Client: The target is a bacterial FeoA family protein: MKKLNELQAGNVGKVQSIGGDVHFQSRITSIGLTPGSIVEIVQNKRKRPLLIYSRDSLIAINRKDAELIEMKGN

The starting minibinder is: MITYSEFFRLRNPKKLSEAVELVEEILSENLGVRPIEVKKLSDDEARAIFIFKGNKIEIIIDYDHNILIVKITGKGGEEVFLTIVDGLR

Here is the predicted structure of the unmutated complex.
């Protein structure tokens, strides 16, 4: 099972679960990331925020917080 | 309509006004724009409106427990978004 920050640019995946505490979960949901969300990795480079695309939104998230988001395996 | 969202955990505790100032400073320094309106919506949320390349850009700045969320709408918002992303890096 991979975390969101472990996917390569150009990969598409589906969110399986959101980790972290309740506050983090609420905040990440407010930007449109929930279990079942389809996500495309737009940019994943060291020392830069992760850029992802989901449901007509371009989202930047820091790499450490992306570690709390689990992606569905193939 | 495409929405541009940023989710950042800031290194040091800040209050909403300081988070708003940070966003404003980034845009002023890098795009040469200042808001035509800034309105506090709640203890944790503010709205800024500015004109960029002739288009109205709305930015919602939400700051709570060291998590900064910036939501951007408006034509030309991608450039504003990438500028803020780079400035917060």
């Amino acid at each position: 099972m991979k975390k969101l920050n472990e996917l390569q640019a150009g990969n598409v995946g589906k969110v399986q679960s959101i980790g972290g505490d309740v506050h983090f979960q609420s905040r990440i949901t407010s930007i449109g990331l929930t279990p079942g969300s389809i996500v495309e990795i737009v940019q994943n480079k060291r020392k830069r925020p992760l850029l992802i695309y989901s449901r007509d939104s371009l989202i930047a998230i820091n790499r450490k917080d992306a570690e709390l988001i689990e992606m569905k395996g193939n | 309509m495409i929405t541009y969202s940023e989710f950042f955990r800031l290194r040091n505790p800040k209050k909403l006004s300081e988070a708003v100032e940070l966003v404003e400073e980034i845009l002023s320094e890098n795009l040469g724009v200042r808001p035509i309106e800034v309105k506090k919506l709640s203890d944790d949320e503010a709205r800024a409106i500015f004109i960029f390349k002739g288009n109205k850009i709305e930015i919602i700045i939400d700051y709570d427990h060291n998590i900064l969320i910036v939501k951007i709408t408006g034509k030309g918002g991608e450039e504003v978004f990438l500028t803020i992303v780079d400035g917060l890096r």

Consultant: All structures and outcomes here are model predictions, not experimental measurements.

Client: What does p.Arg9Asn do in the binder's first strand?

Consultant: Predicted binding is greatly reduced. Arg9 forms a salt bridge with target Asp65, which a shorter, neutral asparagine cannot replace. That loss is the likely cause, though the mutant has no reliably modelled pose.

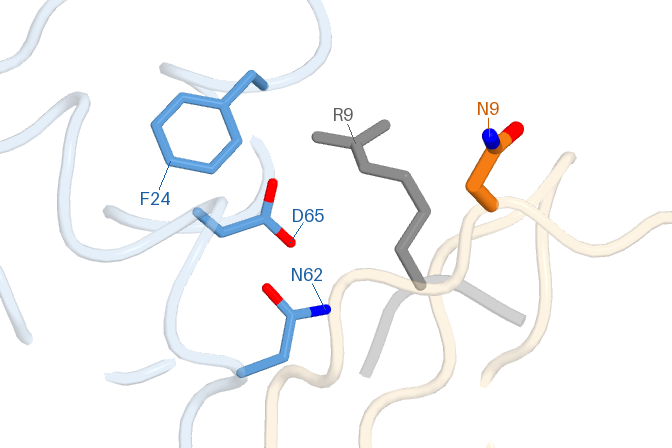
Mutation p.Arg9Asn, overlaid on the earlier pose, with the old side chain gray, the new one orange, and target Phe24, Asn62 and Asp65 blue. Only one of the repeated predictions is pictured each time, with dashes for its possible hydrogen bonds; only those that persist from model to model count as bonds in the text.

Client: And p.Arg9Asn/p.Arg89Glu?

Consultant: Predicted binding is reduced against the starting design, though less severely. The binder's terminal Arg89 lies near target Arg48, so glutamate may turn repulsion into attraction and partly offset losing Arg9. The pose is too uncertain to confirm this.

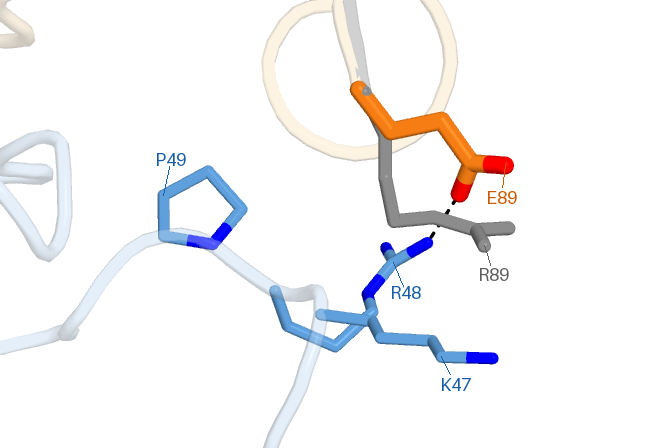
Mutation p.Arg89Glu beside target Lys47, Arg48 and Pro49.

Client: What about p.Ile67Gly in strand five?

Consultant: It sharply reduces predicted binding. Ile67 rests against target Arg27 and hydrogen-bonds to it through the backbone. No dependable pose emerges, but glycine presumably removes that packing and may loosen the strand.

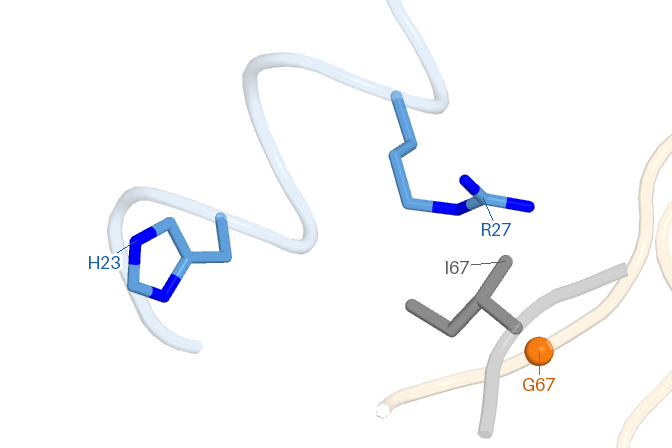
Mutation p.Ile67Gly with target His23 and Arg27.

Client: How does p.Phe7Ile fare in strand one?

Consultant: Predicted binding is essentially unchanged, so Phe7 stays. Isoleucine keeps the contacts with target Arg27, Ile28, Ile31 and Ile61, while losing Phe24, Asp65 and a backbone hydrogen bond to Asn62. Another substantial hydrophobic side chain apparently serves this largely nonpolar patch.

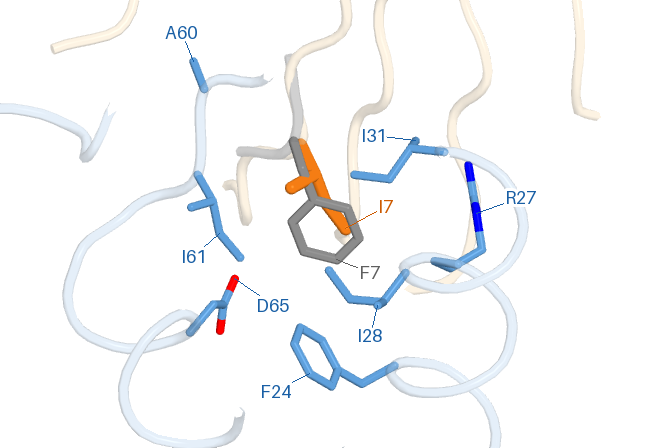
Mutation p.Phe7Ile among target Phe24, Arg27, Ile28, Ile31 and Ile61.

Client: And p.Ser5Ile on the same strand?

Consultant: Predicted binding is greatly improved, and this mutant becomes the current lead. Like serine, Ile5 touches target Ile31 and pairs its backbone with Leu58 and Ala60, but it also reaches Ser57 and Ile59. A branched hydrophobic residue probably buries this surface better, and it suits a strand.

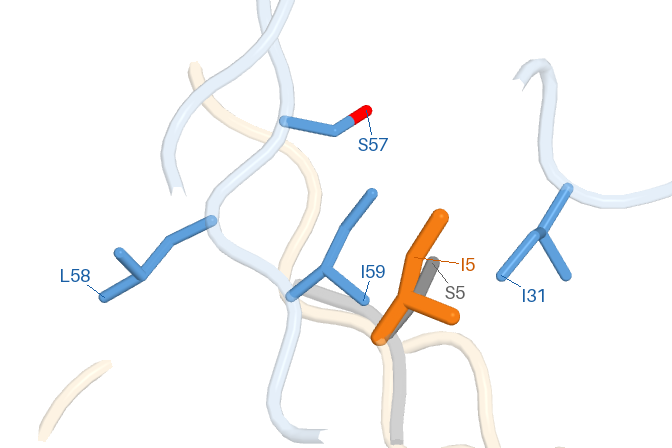
Mutation p.Ser5Ile with target Ile31, Ser57, Leu58 and Ile59.

Client: With Ile5 carried forward, what does p.Phe7Trp/p.Phe81Ser do?

Consultant: The pair reduces predicted binding. Trp7 retains the hydrophobic contacts and adds a hydrogen bond to target Asp65. In the binder's second helix, Ser81 gives up phenylalanine's contacts with target Leu51, Leu58 and Ala60. That is a plausible cause, but neither mutation appears alone.

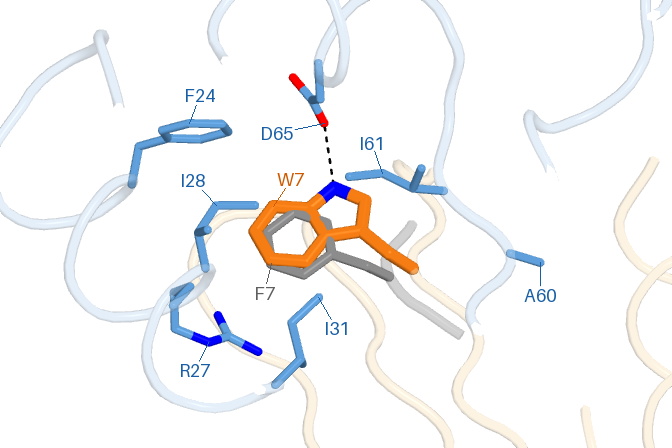
Mutation p.Phe7Trp among target Phe24, Ile28, Ile31, Ile61 and Asp65.

Client: What happens with p.Ile2Leu/p.Lys71Ile?

Consultant: Predicted binding is reduced. Leu2, in a loop, sits more firmly against target Tyr53 and Asp56 than isoleucine does, while Ile71 in strand five loses lysine's light contact with target Ser30 and Ile31. Their effects cannot be separated.

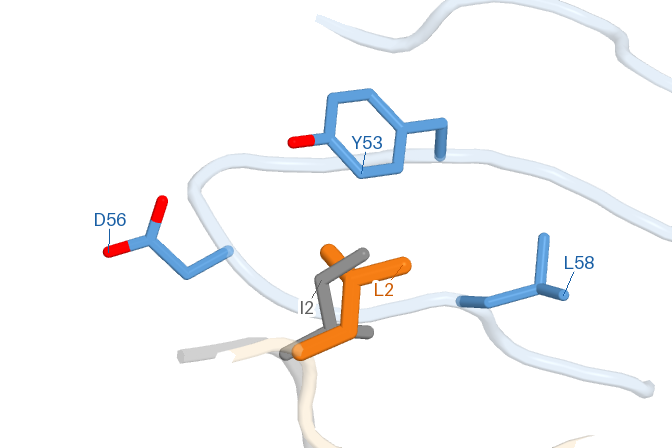
Mutation p.Ile2Leu near target Tyr53, Asp56 and Leu58.

Client: And p.Phe7Lys/p.Ile67Trp?

Consultant: Here predicted binding is greatly reduced, with no trustworthy pose. Lysine would bring a charge into the hydrophobic patch that Phe7 occupies, and tryptophan might crowd target His23 and Arg27, which Ile67 touches in the current lead. Either could be responsible.

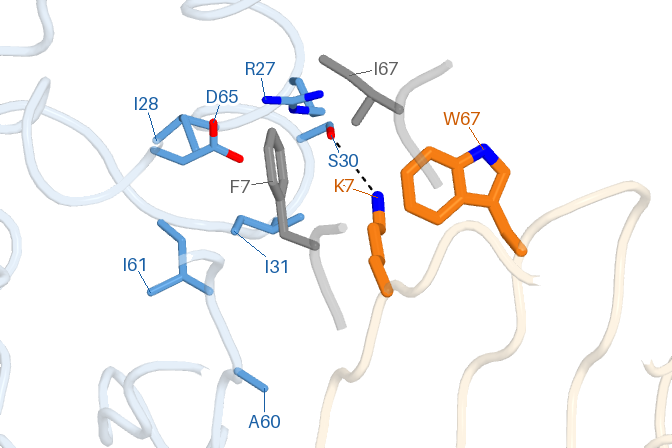
Mutations p.Phe7Lys/p.Ile67Trp with target Arg27, Ile28, Ile31 and Ile61.

Client: How about p.Ile2Val/p.Phe7Tyr?

Consultant: This mutant shows reduced predicted binding. Val2, like isoleucine, only grazes the target. Tyr7 gains a hydrogen bond to target Asp65 but loses contact with Arg27, and binder Phe8 leaves target Pro49. The hydroxyl may shift the ring unfavorably, although valine could also contribute.

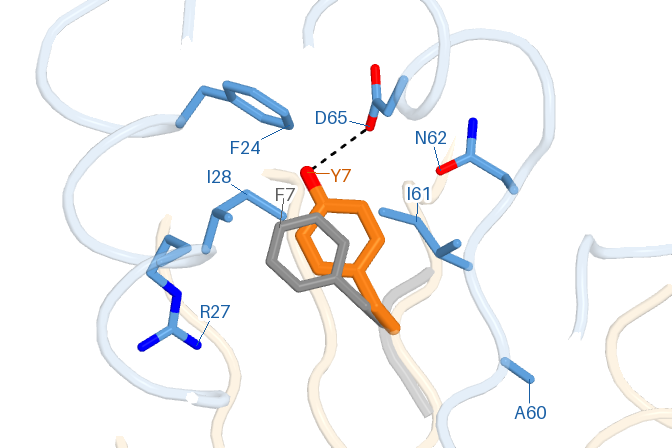
Mutation p.Phe7Tyr among target Phe24, Arg27, Asn62 and Asp65.

Client: What does p.Asp64Lys do in strand four?

Consultant: It leaves predicted binding about the same and is not kept. Aspartate brushes target His23 and Arg27, whereas lysine lies against Arg27. The added packing and the repulsion between positive charges may cancel.

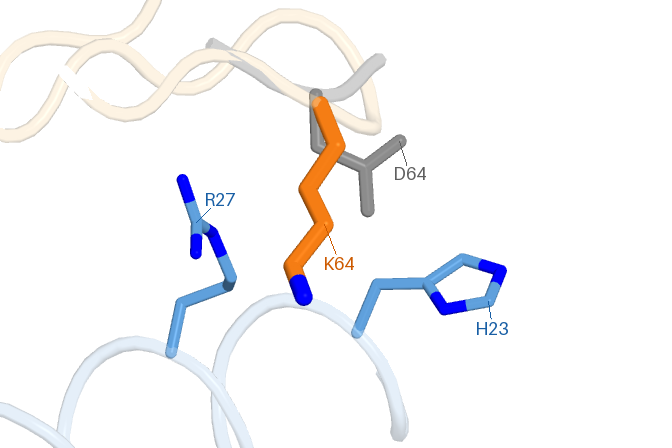
Mutation p.Asp64Lys beside target His23 and Arg27.

Client: And p.Lys71Gln?

Consultant: Predicted binding is reduced. Glutamine loses the light contact with target Ser30 and Ile31, as Ile71 does, and binder Ile67 no longer meets target His23. Lysine seems useful here, though such faint contacts hardly explain why.

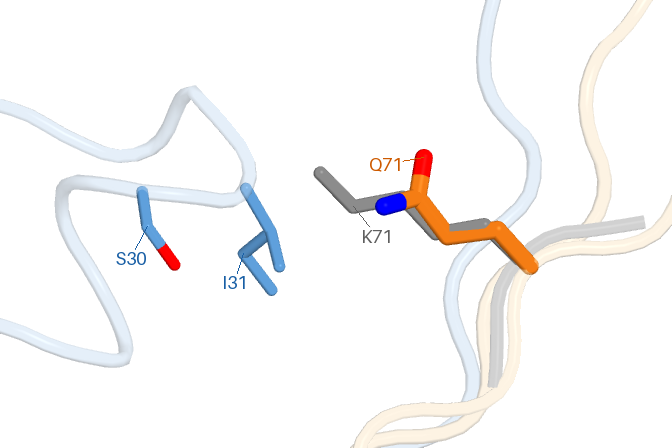
Mutation p.Lys71Gln near target Ser30 and Ile31.

Client: What about p.Phe7Ser?

Consultant: That greatly reduces predicted binding. Serine hydrogen-bonds to target Asp65 but gives up all of phenylalanine's packing, and binder Thr3, Ile5 and Phe8 lose contacts too. Since isoleucine is tolerated, hydrophobic bulk appears to be what anchors the strand here.

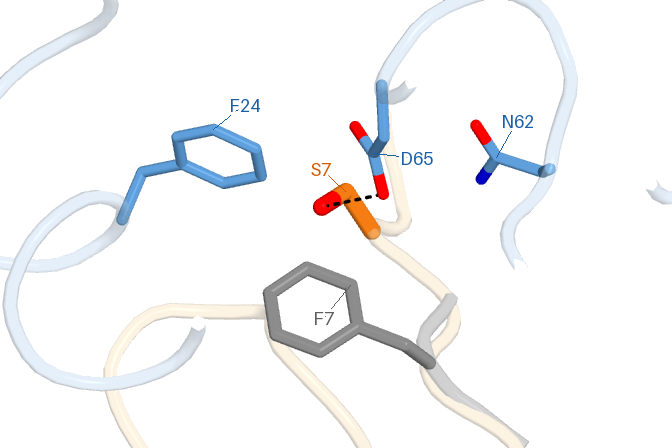
Mutation p.Phe7Ser with target Phe24, Asn62 and Asp65, the old binder overlaid on the new pose.

Client: How does p.Met1Gln fare?

Consultant: Predicted binding is sharply reduced, and the mutant cannot be placed with confidence. Met1, at the binder's tip, only skims target Asp56, so the contacts do not explain this result.

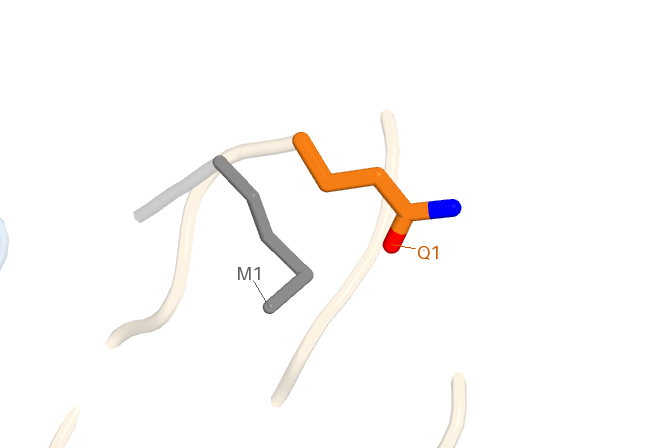
Mutation p.Met1Gln overlaid on the earlier pose, with no target residue close enough to draw.

Client: And p.Arg34Lys/p.Asp64Lys?

Consultant: Predicted binding is effectively unchanged, so the current lead stands. Binder loop position 34 makes no lasting target contact with either side chain. Lys64 again lies against target Arg27, consistent with its neutral result alone.

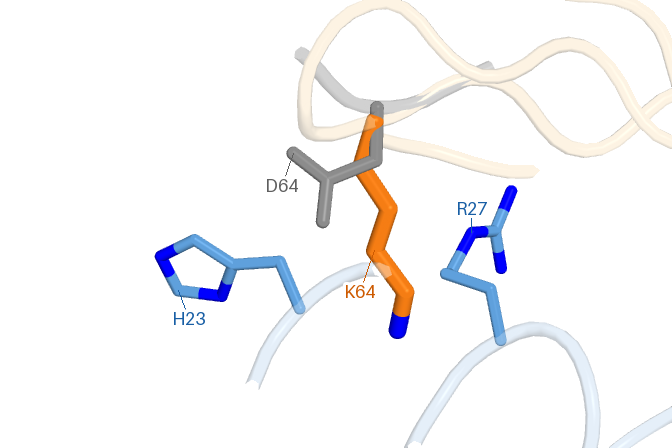
Mutation p.Asp64Lys with target His23 and Arg27.

Client: What does p.Asp64Ser/p.Phe81Leu do?

Consultant: Together they greatly reduce predicted binding. Ser64 stays marginal to the interface. Leu81 keeps target Leu58 but loses Leu51 and Ala60, and binder Thr3 loses its backbone pairing with target Asp56 and Leu58. Despite new contacts elsewhere, the smaller leucine may unsettle the interface, though its role is not isolated.

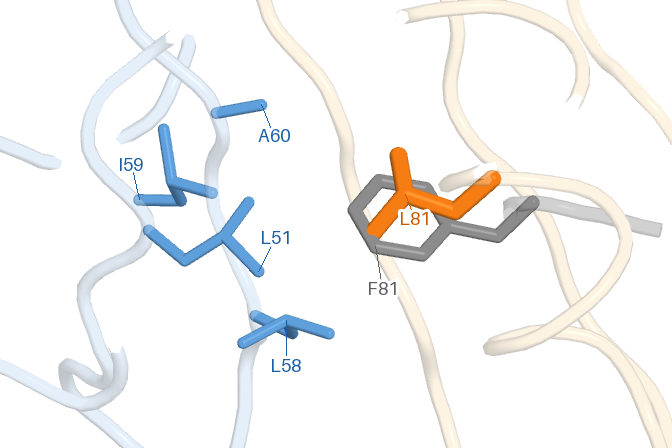
Mutation p.Phe81Leu against target Leu51, Leu58, Ile59 and Ala60.

Client: And p.Phe8Met/p.Asp64Lys?

Consultant: Predicted binding is improved, making this the current lead. In strand one, Phe8 contacts target Pro49 and Ala60, whereas Met8 merely brushes Asn62. Binder Val85 now reaches target Ala60, and binder Lys64 meets target Arg27. Because Lys64 alone is neutral, Met8 probably matters, by itself or in combination. It may let the second helix settle closer, but the contacts give no firm explanation.

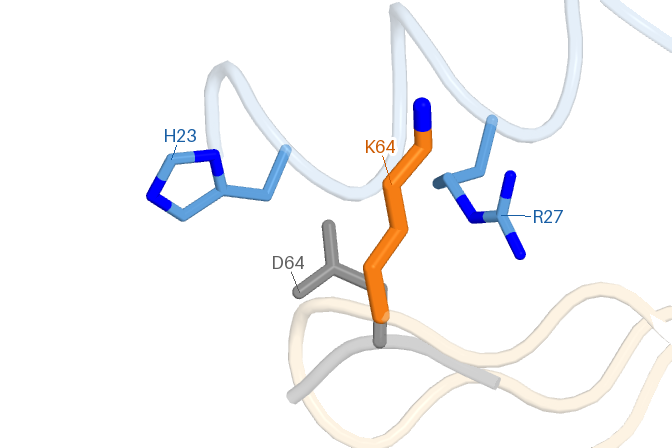
Mutation p.Asp64Lys next to target His23 and Arg27.

Client: Which design is best overall?

Consultant: The p.Ser5Ile/p.Phe8Met/p.Asp64Lys mutant, with greatly improved predicted binding over the start. Its sequence is: MITYIEFMRLRNPKKLSEAVELVEEILSENLGVRPIEVKKLSDDEARAIFIFKGNKIEIIIDYKHNILIVKITGKGGEEVFLTIVDGLR

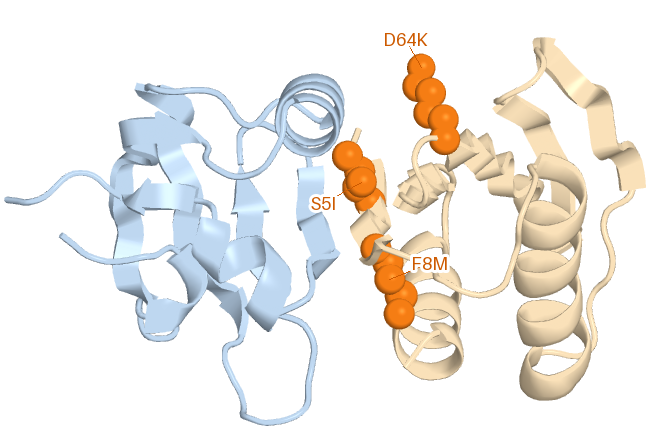
The final complex, with the target pale blue, the binder pale orange, and side chains that differ from the start as orange spheres.

Client: So what does this target want from a binder?

Consultant: The predictions favor a strand whose positions 3, 5 and 7 pair with the backbone of target Asp56, Leu58 and Ala60. That strand does best with isoleucine at 5 and phenylalanine or isoleucine at 7, covering the hydrophobic surface around target Ile31, and arginine at 9 facing target Asp65.

Alongside it, binder Phe81 covers target Leu51, Leu58 and Ala60, and binder Ile67 and Ile69 rest against target Arg27. Binder Asp62 and Asp86 form modelled salt bridges with target Arg27 and Arg48 respectively, though no mutant probes them. The predictions also favor keeping the binder's Met1 and Lys71, and combining Met8 with Lys64.

They disfavor serine at 5 or 7, asparagine at 9, glycine at 67 and, less certainly, a smaller residue at 81. At position 7, new hydrogen bonds appear to be no substitute for hydrophobic packing.